Interviewer: The target is a BON domain-containing protein, with this sequence: MYMPWPLPDENWFADTSRQPEPDHEDLRLEALVAQRLSIDWTTRRQQITVAVQNRVVILAGVVSNANARQVAADLAYDVPGVFDICNTLRLSGPRRSHR

The starting minibinder is: SPPELSVAQALAVMERVVELLWDGKMTPEMQLWYQAMIRRRFPKMSRREAGTVMNKLKDIVDEASSVEEAKRRAKELLEELEAAR

The two are predicted to dock like this:
């Protein structure tokens, strides 16, 4: 998709979103990412959900600190075959924009 | 090939990302799209590096006392990236 100008609003994204179903390679990558997150000291106690679609890793859940958020992405990028990461992890505690 | 973003356009991208994060409106599709937009200013930036920039913007939003402070810090981050390109 070429970049539209002016910048789109959030409604544009809702109309253009498409997610292919995971294939065998996506499921393999999901397992490898989840394994790395379960071993590493920084991420092993965090409640992180991993999904992979079209070689893109989606990290979701709540973590206790910003370092864990970054380390989770770094561990996922290090798995060969991962194309990109969408890191949606949130920090525990009050959200500023809604609290 | 699409044109490279100007500095003013890159700042607009960074500020929109801050606004979306501040208001809790960033979706996964939007996040990937804005990560790609950042790379349009910095063509040598890898997807991994763009993801790191996005995480830095999330840290900024999490730490800032106001959206205006978050935007100021995002501009400082953009200036750092510009100096390093």
């Amino acid at each position: 998709m070429y970049m539209p100008w002016p910048l789109p609003d959030e409604n544009w994204f809702a109309d253009t979103s498409r997610q292919p179903e995971p294939d065998h390679e996506d499921l393999r990558l999901e397992a490898l990412v989840a394994q790395r997150l379960s071993i590493d000291w920084t991420t092993r106690r965090q409640q992180i959900t991993v999904a992979v679609q079209n070689r893109v890793v989606i990290l979701a859940g709540v973590v206790s600190n910003a370092n864990a958020r970054q380390v989770a992405a770094d561990l996922a990028y290090d798995v060969p075959g991962v194309f990109d990461i969408c890191n949606t992890l949130r920090l525990s505690g009050p959200r500023r924009s809604h609290r | 090939s699409p044109p490279e973003l100007s500095v003013a356009q890159a700042l607009a991208v960074m500020e929109r990302v801050v606004e979306l994060l501040w208001d809790g409106k960033m979706t996964p599709e939007m996040q990937l799209w804005y990560q790609a937009m950042i790379r349009r200013r910095f063509p040598k930036m890898s997807r991994r590096e763009a993801g790191t920039v996005m995480n830095k913007l999330k840290d900024i939003v999490d730490e800032a006392s106001s959206v205006e402070e978050a935007k100021r810090r995002a501009k400082e981050l953009l200036e750092e990236l510009e100096a390093a390109r």

Designer: All the structures and binding effects we discuss are predicted by computation, not measured in a laboratory.

Interviewer: The first round is Q31N, in the binder's second helix. What happens?

Designer: Predicted binding is far weaker. Binder Gln31 rests against target Cys86 and hydrogen-bonds to the backbone of Asn87, while the variant has no reliable bound arrangement. Asparagine keeps the amide but is one carbon shorter, so it may not reach that backbone. The starting design remains the reference, our best so far.

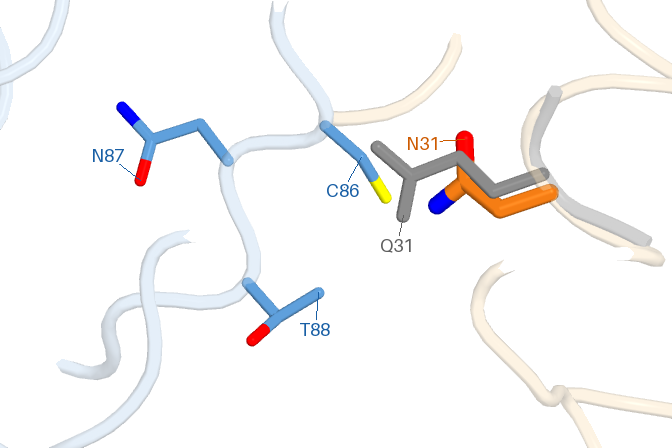
Q31N beside target Cys86, Asn87 and Thr88, with the old side chain in gray, the new one in orange and target residues in blue. Each close-up shows one of several predicted models, with close polar atoms joined by dashes; the description keeps to bonds found in a majority of the models.

Interviewer: What about R47A, in the third helix?

Designer: Computed binding is about the same, so the reference stands. Alanine gives up the arginine's packing against target Phe83 and Asp84 but keeps the hydrogen bond from the binder's backbone to target Tyr77. That suggests the long side chain adds little.

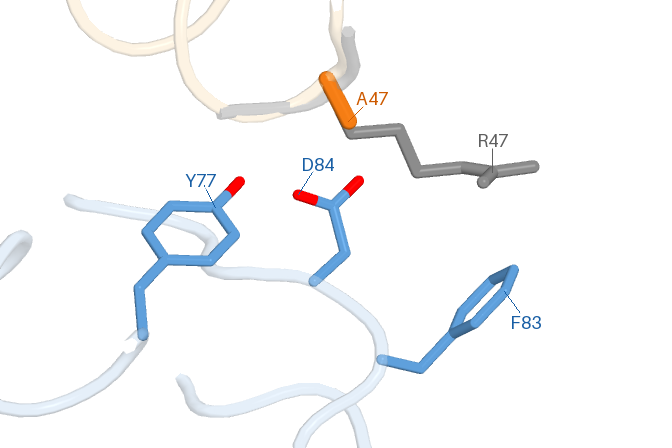
R47A with target Tyr77, Phe83 and Asp84.

Interviewer: How does Q31R fare?

Designer: Its predicted effect is strongly negative. The glutamine's contacts with target Cys86 and Asn87 give way to an uncertain placement of the binder. Arginine has ample reach, so length alone seems insufficient, and its bulk or charge may fit poorly against this strand.

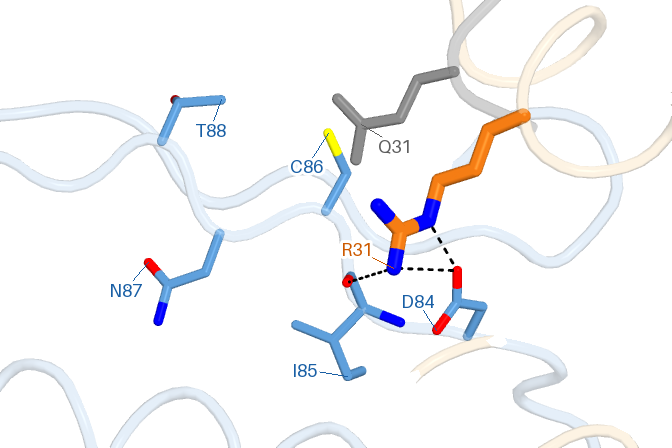
Q31R alongside the target stretch from Asp84 to Thr88.

Interviewer: And A64Q, in the loop after the third helix?

Designer: Computed binding goes down sharply. Binder Ala64 only grazes target Arg96, yet with glutamine no convincing complex emerges. So faint a contact does not explain the loss.

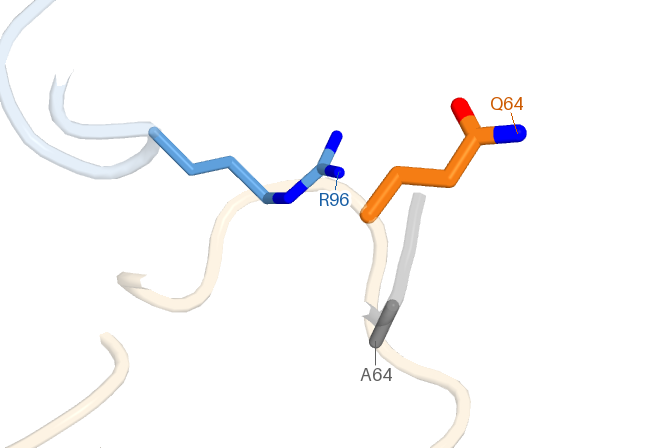
A64Q near target Arg96, with the variant laid onto the earlier design's pose.

Interviewer: What does A64E do?

Designer: It also makes predicted binding far weaker. Glutamate could in principle pair with target Arg96, but the binder has no dependable pose. Since the neutral and acidic replacements both lose, I infer that this loop prefers a small residue. Ala64 stays.

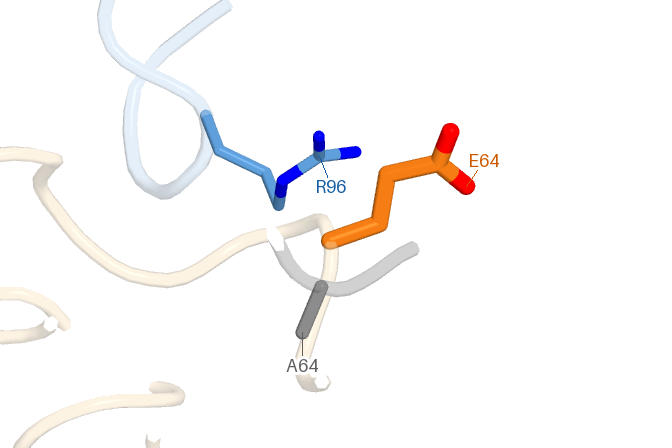
A64E and target Arg96, with the variant superimposed on the earlier design's pose.

Interviewer: Next is P2Y, in the binder's opening loop. What is the result?

Designer: Computed binding goes up greatly, and this becomes the reference. Neither proline nor tyrosine here touches the target consistently. Elsewhere, binder Lys25 gains packing against target Glu10, and binder Met37 against target Met1. The benefit may be indirect, perhaps through a change in the loop's shape, but the contacts do not establish why.

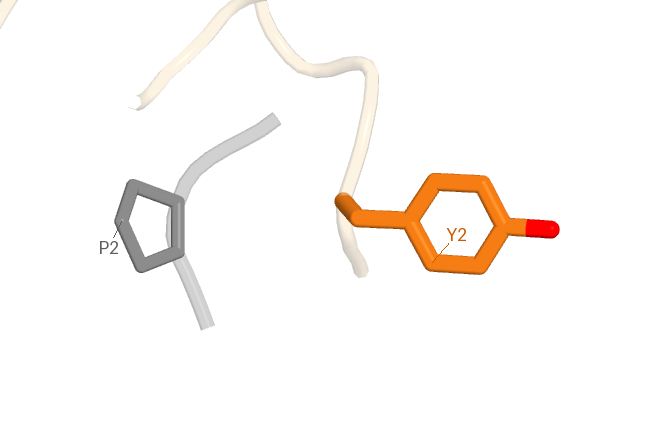
P2Y with the old binder laid onto the new pose and no target residue close enough to draw.

Interviewer: With Tyr2 in place, how does Q31N compare?

Designer: Predicted binding is far weaker than for the new reference. Gln31 still meets target Cys86 and the Asn87 backbone, and shortening it again leaves the binder without a trustworthy position. Tyr2 does not compensate.

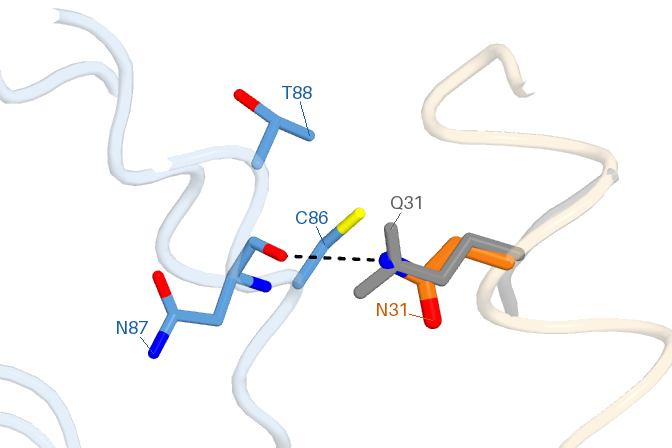
Q31N with target Cys86, Asn87 and Thr88.

Interviewer: What comes of Q9F, in the first helix?

Designer: The predicted effect is strongly negative. Binder Gln9 lies against target Trp5, whereas the phenylalanine variant cannot be placed with confidence. Aromatic rings often pack well together, but that takes suitable geometry, which this site may not offer.

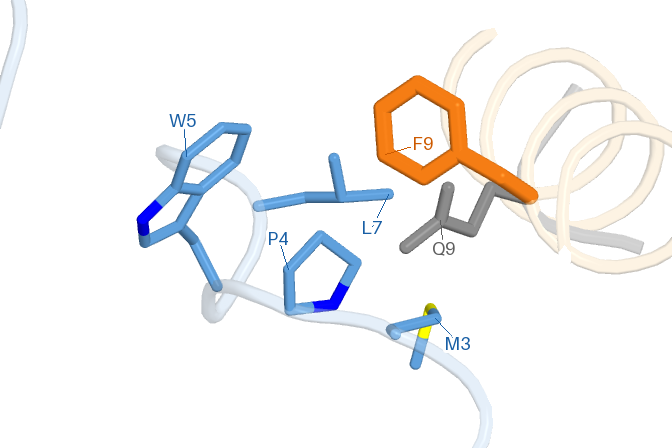
Q9F among target Met3, Pro4, Trp5 and Leu7.

Interviewer: This round pairs Y34D, in the second helix, with S66W, in a loop. How does it go?

Designer: Computed binding drops steeply, and no clear binding mode remains. In the reference, Tyr34 packs against target Phe13, while Ser66 has no lasting target contact. Trading a ring for a short, charged side chain beside phenylalanine is a plausible cost, but the two replacements are not tested separately.

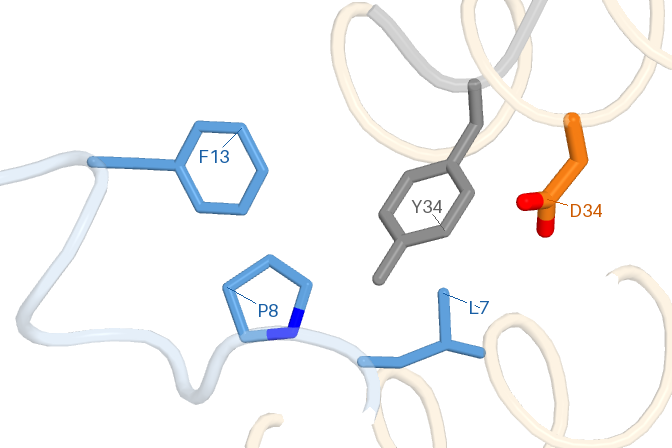
Y34D near target Leu7, Pro8 and Phe13, with the variant laid onto the earlier design's pose.

Interviewer: And P28Y with L32Y, both in the second helix?

Designer: Together they leave predicted binding much weaker, with the docking unresolved. Binder Pro28 just brushes target Cys86 and Thr88, and binder Leu32 nestles against target Val56 and Cys86. Two tyrosines may crowd this surface, though either could be responsible alone.

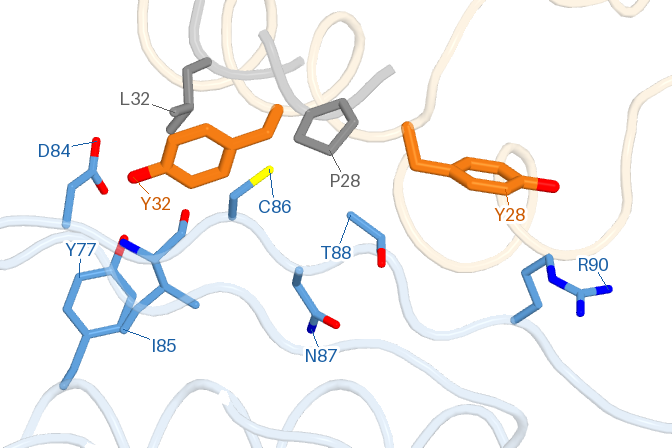
P28Y and L32Y near target Asp84 through Thr88, with the variant placed on the earlier design's pose.

Interviewer: What happens with R48M, in the third helix?

Designer: There is a large negative effect on predicted binding. Arg48 forms salt bridges with target Asp74 and Asp78 and leans on Tyr77, while the methionine variant finds no credible pose. Methionine is long and flexible but uncharged, so the positive charge probably matters beside this acidic helix.

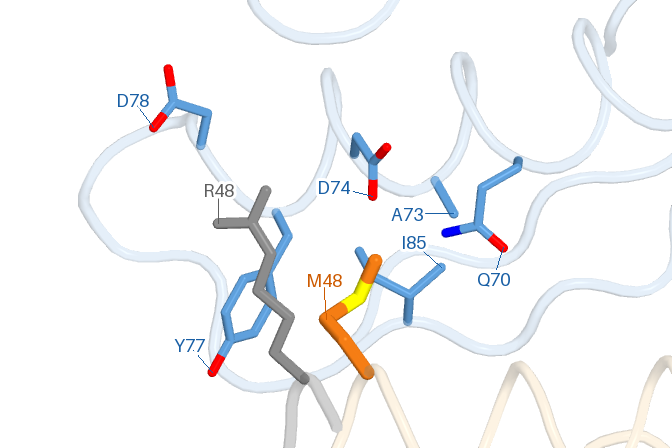
R48M with target residues including Asp74, Tyr77 and Asp78.

Interviewer: How about V13W, in the first helix?

Designer: Predicted binding is weaker. Tryptophan contacts target Leu7, just as valine does, and binder Gln35 gains a hydrogen bond to the backbone of target Ile85. However, binder Ala12 and Trp33 lose their packing on target Trp5 and Met1 respectively, and binder Lys25 loses its salt bridge to target Glu10. The large ring may nudge the surrounding interface out of place, and Val13 is retained.

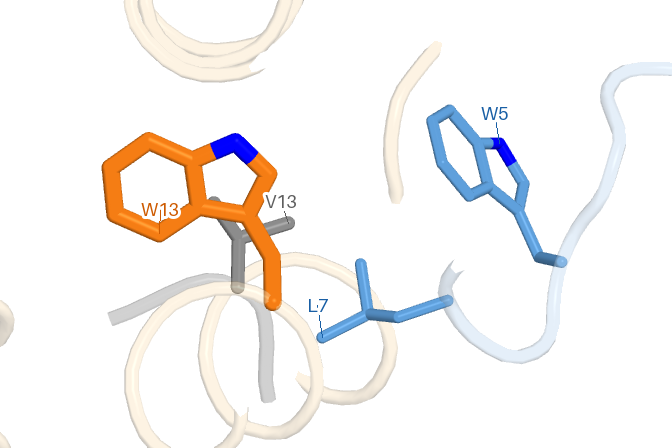
V13W beside target Trp5 and Leu7.

Interviewer: What do Q31M and S66E do together?

Designer: They send computed binding far down, leaving the complex ill-defined. Ser66 has no regular target partner to lose, but methionine cannot reproduce the hydrogen bond from Gln31 to the backbone of target Asn87. That fits the other Gln31 results, although S66E may contribute.

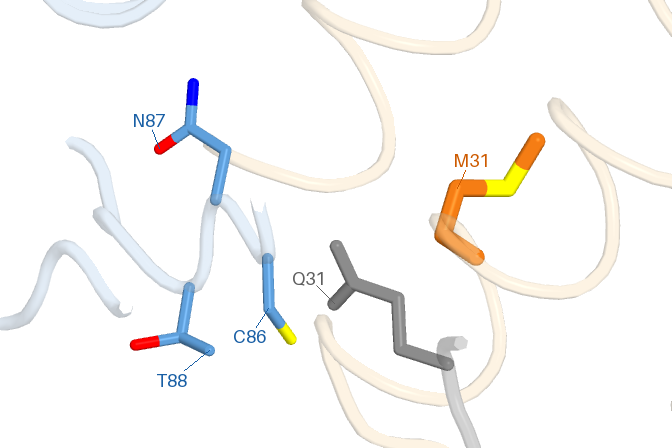
Q31M near target Cys86, Asn87 and Thr88, with the variant overlaid on the earlier design's pose.

Interviewer: Back in the first helix, what about Q9M?

Designer: Predicted binding is much weaker. The glutamine's packing on target Trp5 gives way to an unreliable pose. A flexible nonpolar chain loses just as the aromatic ring does, which hints that polarity matters here, though the packing contact alone does not show why.

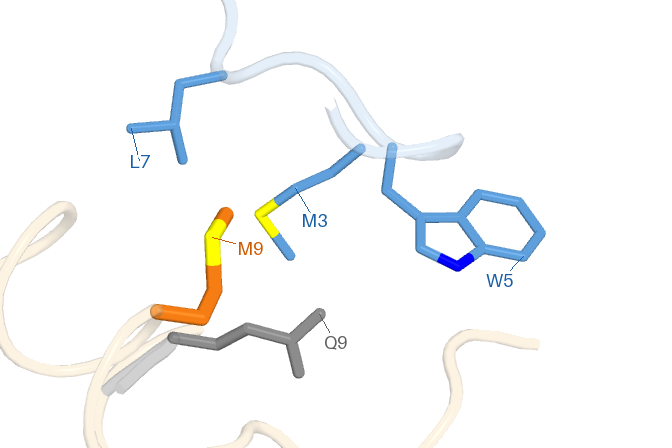
Q9M with target Met3, Trp5 and Leu7.

Interviewer: And K58M, in the third helix?

Designer: The predicted effect is positive, so Met58 joins Tyr2 in the reference. Lysine packs against target Arg69 and hydrogen-bonds to the Asn87 backbone, while methionine gives up that bond and packs against both residues. Removing a positive charge beside an arginine may relieve repulsion. Elsewhere, binder Gln35 gains a hydrogen bond to the backbone of target Ile85 and binder Arg40 meets target Met3, though binder Lys25 stops packing against target Glu10.

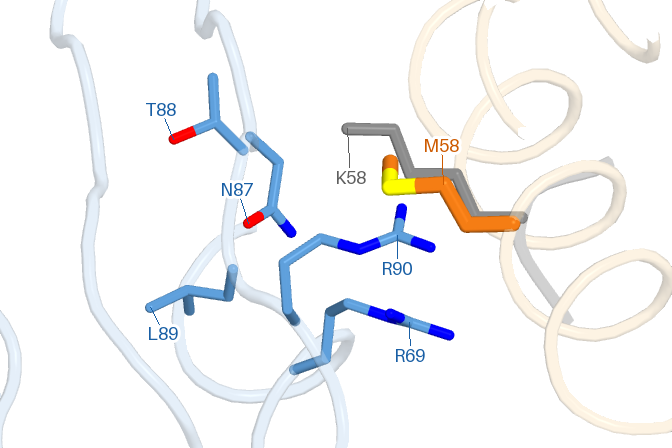
K58M with target Arg69 and Asn87 through Arg90.

Interviewer: What follows from combining Q9F and R16L in the first helix?

Designer: Computed binding goes down a long way. In the reference, Gln9 touches target Trp5, and Arg16 lies along target Leu7 and hydrogen-bonds to the Pro8 backbone. Neither new residue keeps a steady contact. The binder shifts, and its Leu5, Ala12 and Val13 lose their contacts with target Met3, Trp5 and Leu7. Leucine cannot supply the arginine's hydrogen bond, but Q9F is already harmful alone, so the share due to R16L is unclear.

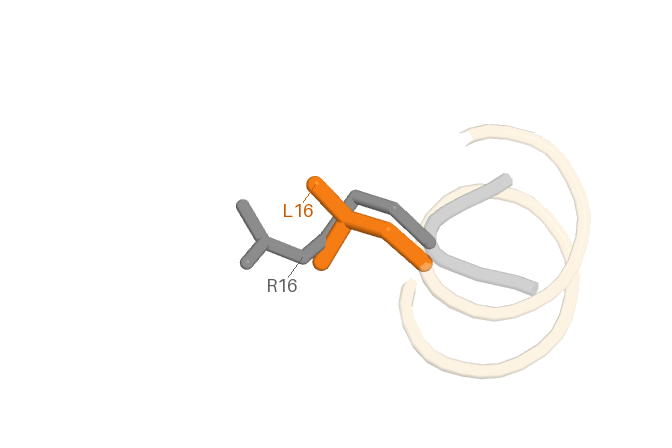
R16L with the old binder laid onto the new pose and no target residue near enough to show.

Interviewer: How do A12E, in the first helix, and Q35K, in the second, fare together?

Designer: Predicted binding is stronger, and both enter the reference. Ala12 simply packs against target Trp5, whereas Glu12 hydrogen-bonds to it and packs against both Trp5 and Leu7. Lys35 keeps the glutamine's hydrogen bond to the backbone of target Ile85 and adds a salt bridge with Asp84. Binder Leu5 and Val13 also gain contact with target Trp5, and binder Pro28 with target Cys86. Each replacement adds a complementary polar partner while preserving an existing contact, but neither can be credited alone.

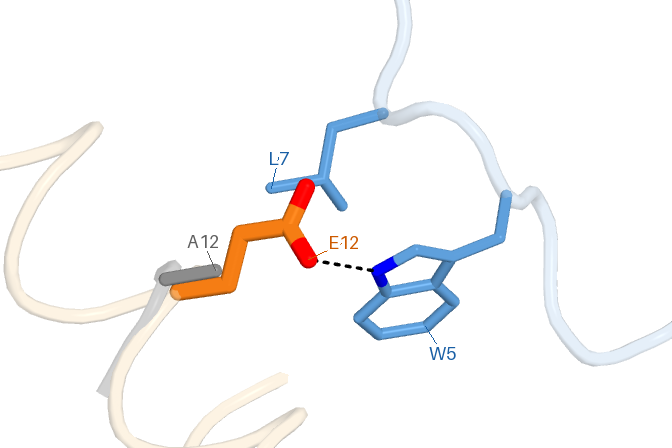
A12E beside target Trp5 and Leu7.

Interviewer: What about E29S, in the second helix, with D62L, in the third?

Designer: The predicted effect is strongly negative, so neither is kept. Glu29 rests on target Ser17, while serine only skims target Pro8, Glu10, Trp12 and Phe13. Leu62 retains the aspartate's packing against target Leu91 but loses its salt bridge to Arg69. The binder moves, and although its Asn55 backbone gains a hydrogen bond to target Arg69, its Gln9 and Glu12 lose their hold on target Trp5. Either replacement could drive that shift.

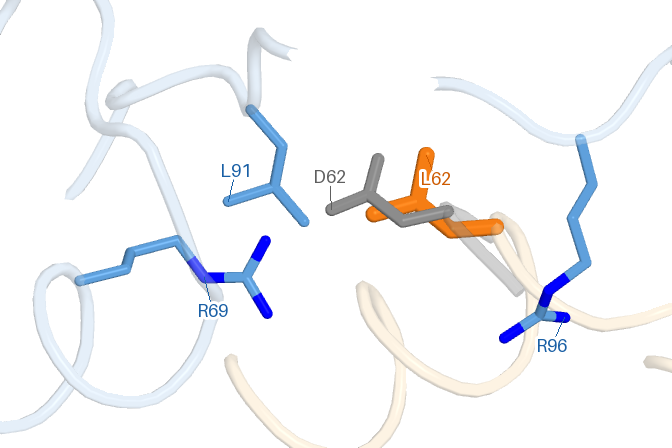
D62L with target Arg69, Leu91 and Arg96.

Interviewer: Which design comes out best overall?

Designer: The one carrying P2Y, A12E, Q35K and K58M. Its predicted binding is far stronger than the starting design's, and its interface is modelled with confidence. Its sequence is: SYPELSVAQALEVMERVVELLWDGKMTPEMQLWYKAMIRRRFPKMSRREAGTVMNKLMDIVDEASSVEEAKRRAKELLEELEAAR

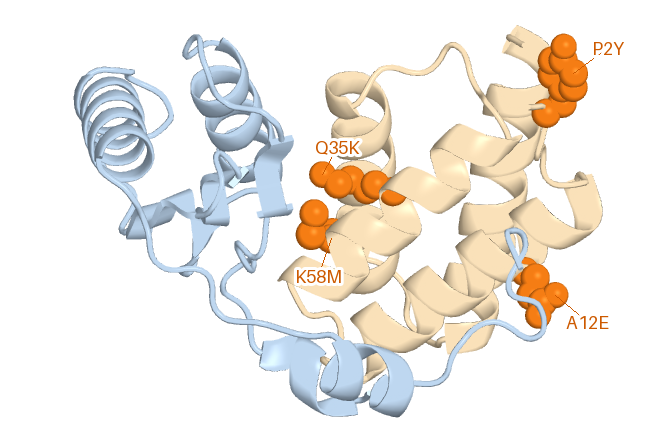
The whole final complex, with the target in pale blue, the binder in pale orange and side chains that differ from the start as orange spheres.

Interviewer: So what does this target want from a binder?

Designer: The predictions favor covering three areas. The first is the target's largely hydrophobic stretch from Pro4 to Phe13. Binder Gln9, Glu12, Val13 and Arg16 meet it with packing and hydrogen bonds, while Met30, Trp33 and Tyr34 supply nonpolar and aromatic surface.

The second is the target strand from Asp84 to Asn87. Binder Gln31 has the clearest support there, apparently as an amide of suitable length to reach the backbone. Around it, the favored design has a compact hydrophobic Leu32, a positive Lys35 and a neutral Met58.

The third is a charged target helix, where the predictions favor opposite charges: binder Arg48 facing target Asp74 and Asp78 and, less directly tested, binder Asp59 and Asp62 facing target Arg69. Away from these contacts, binder Tyr2 is favored for reasons that remain unclear.

The predictions argue against replacing Gln31, neutralizing Arg48, making position 9 nonpolar, enlarging Ala64 or putting tryptophan at position 13. On the weaker evidence of paired replacements, they also favor keeping binder Pro28, Glu29, Leu32, Tyr34 and Asp62.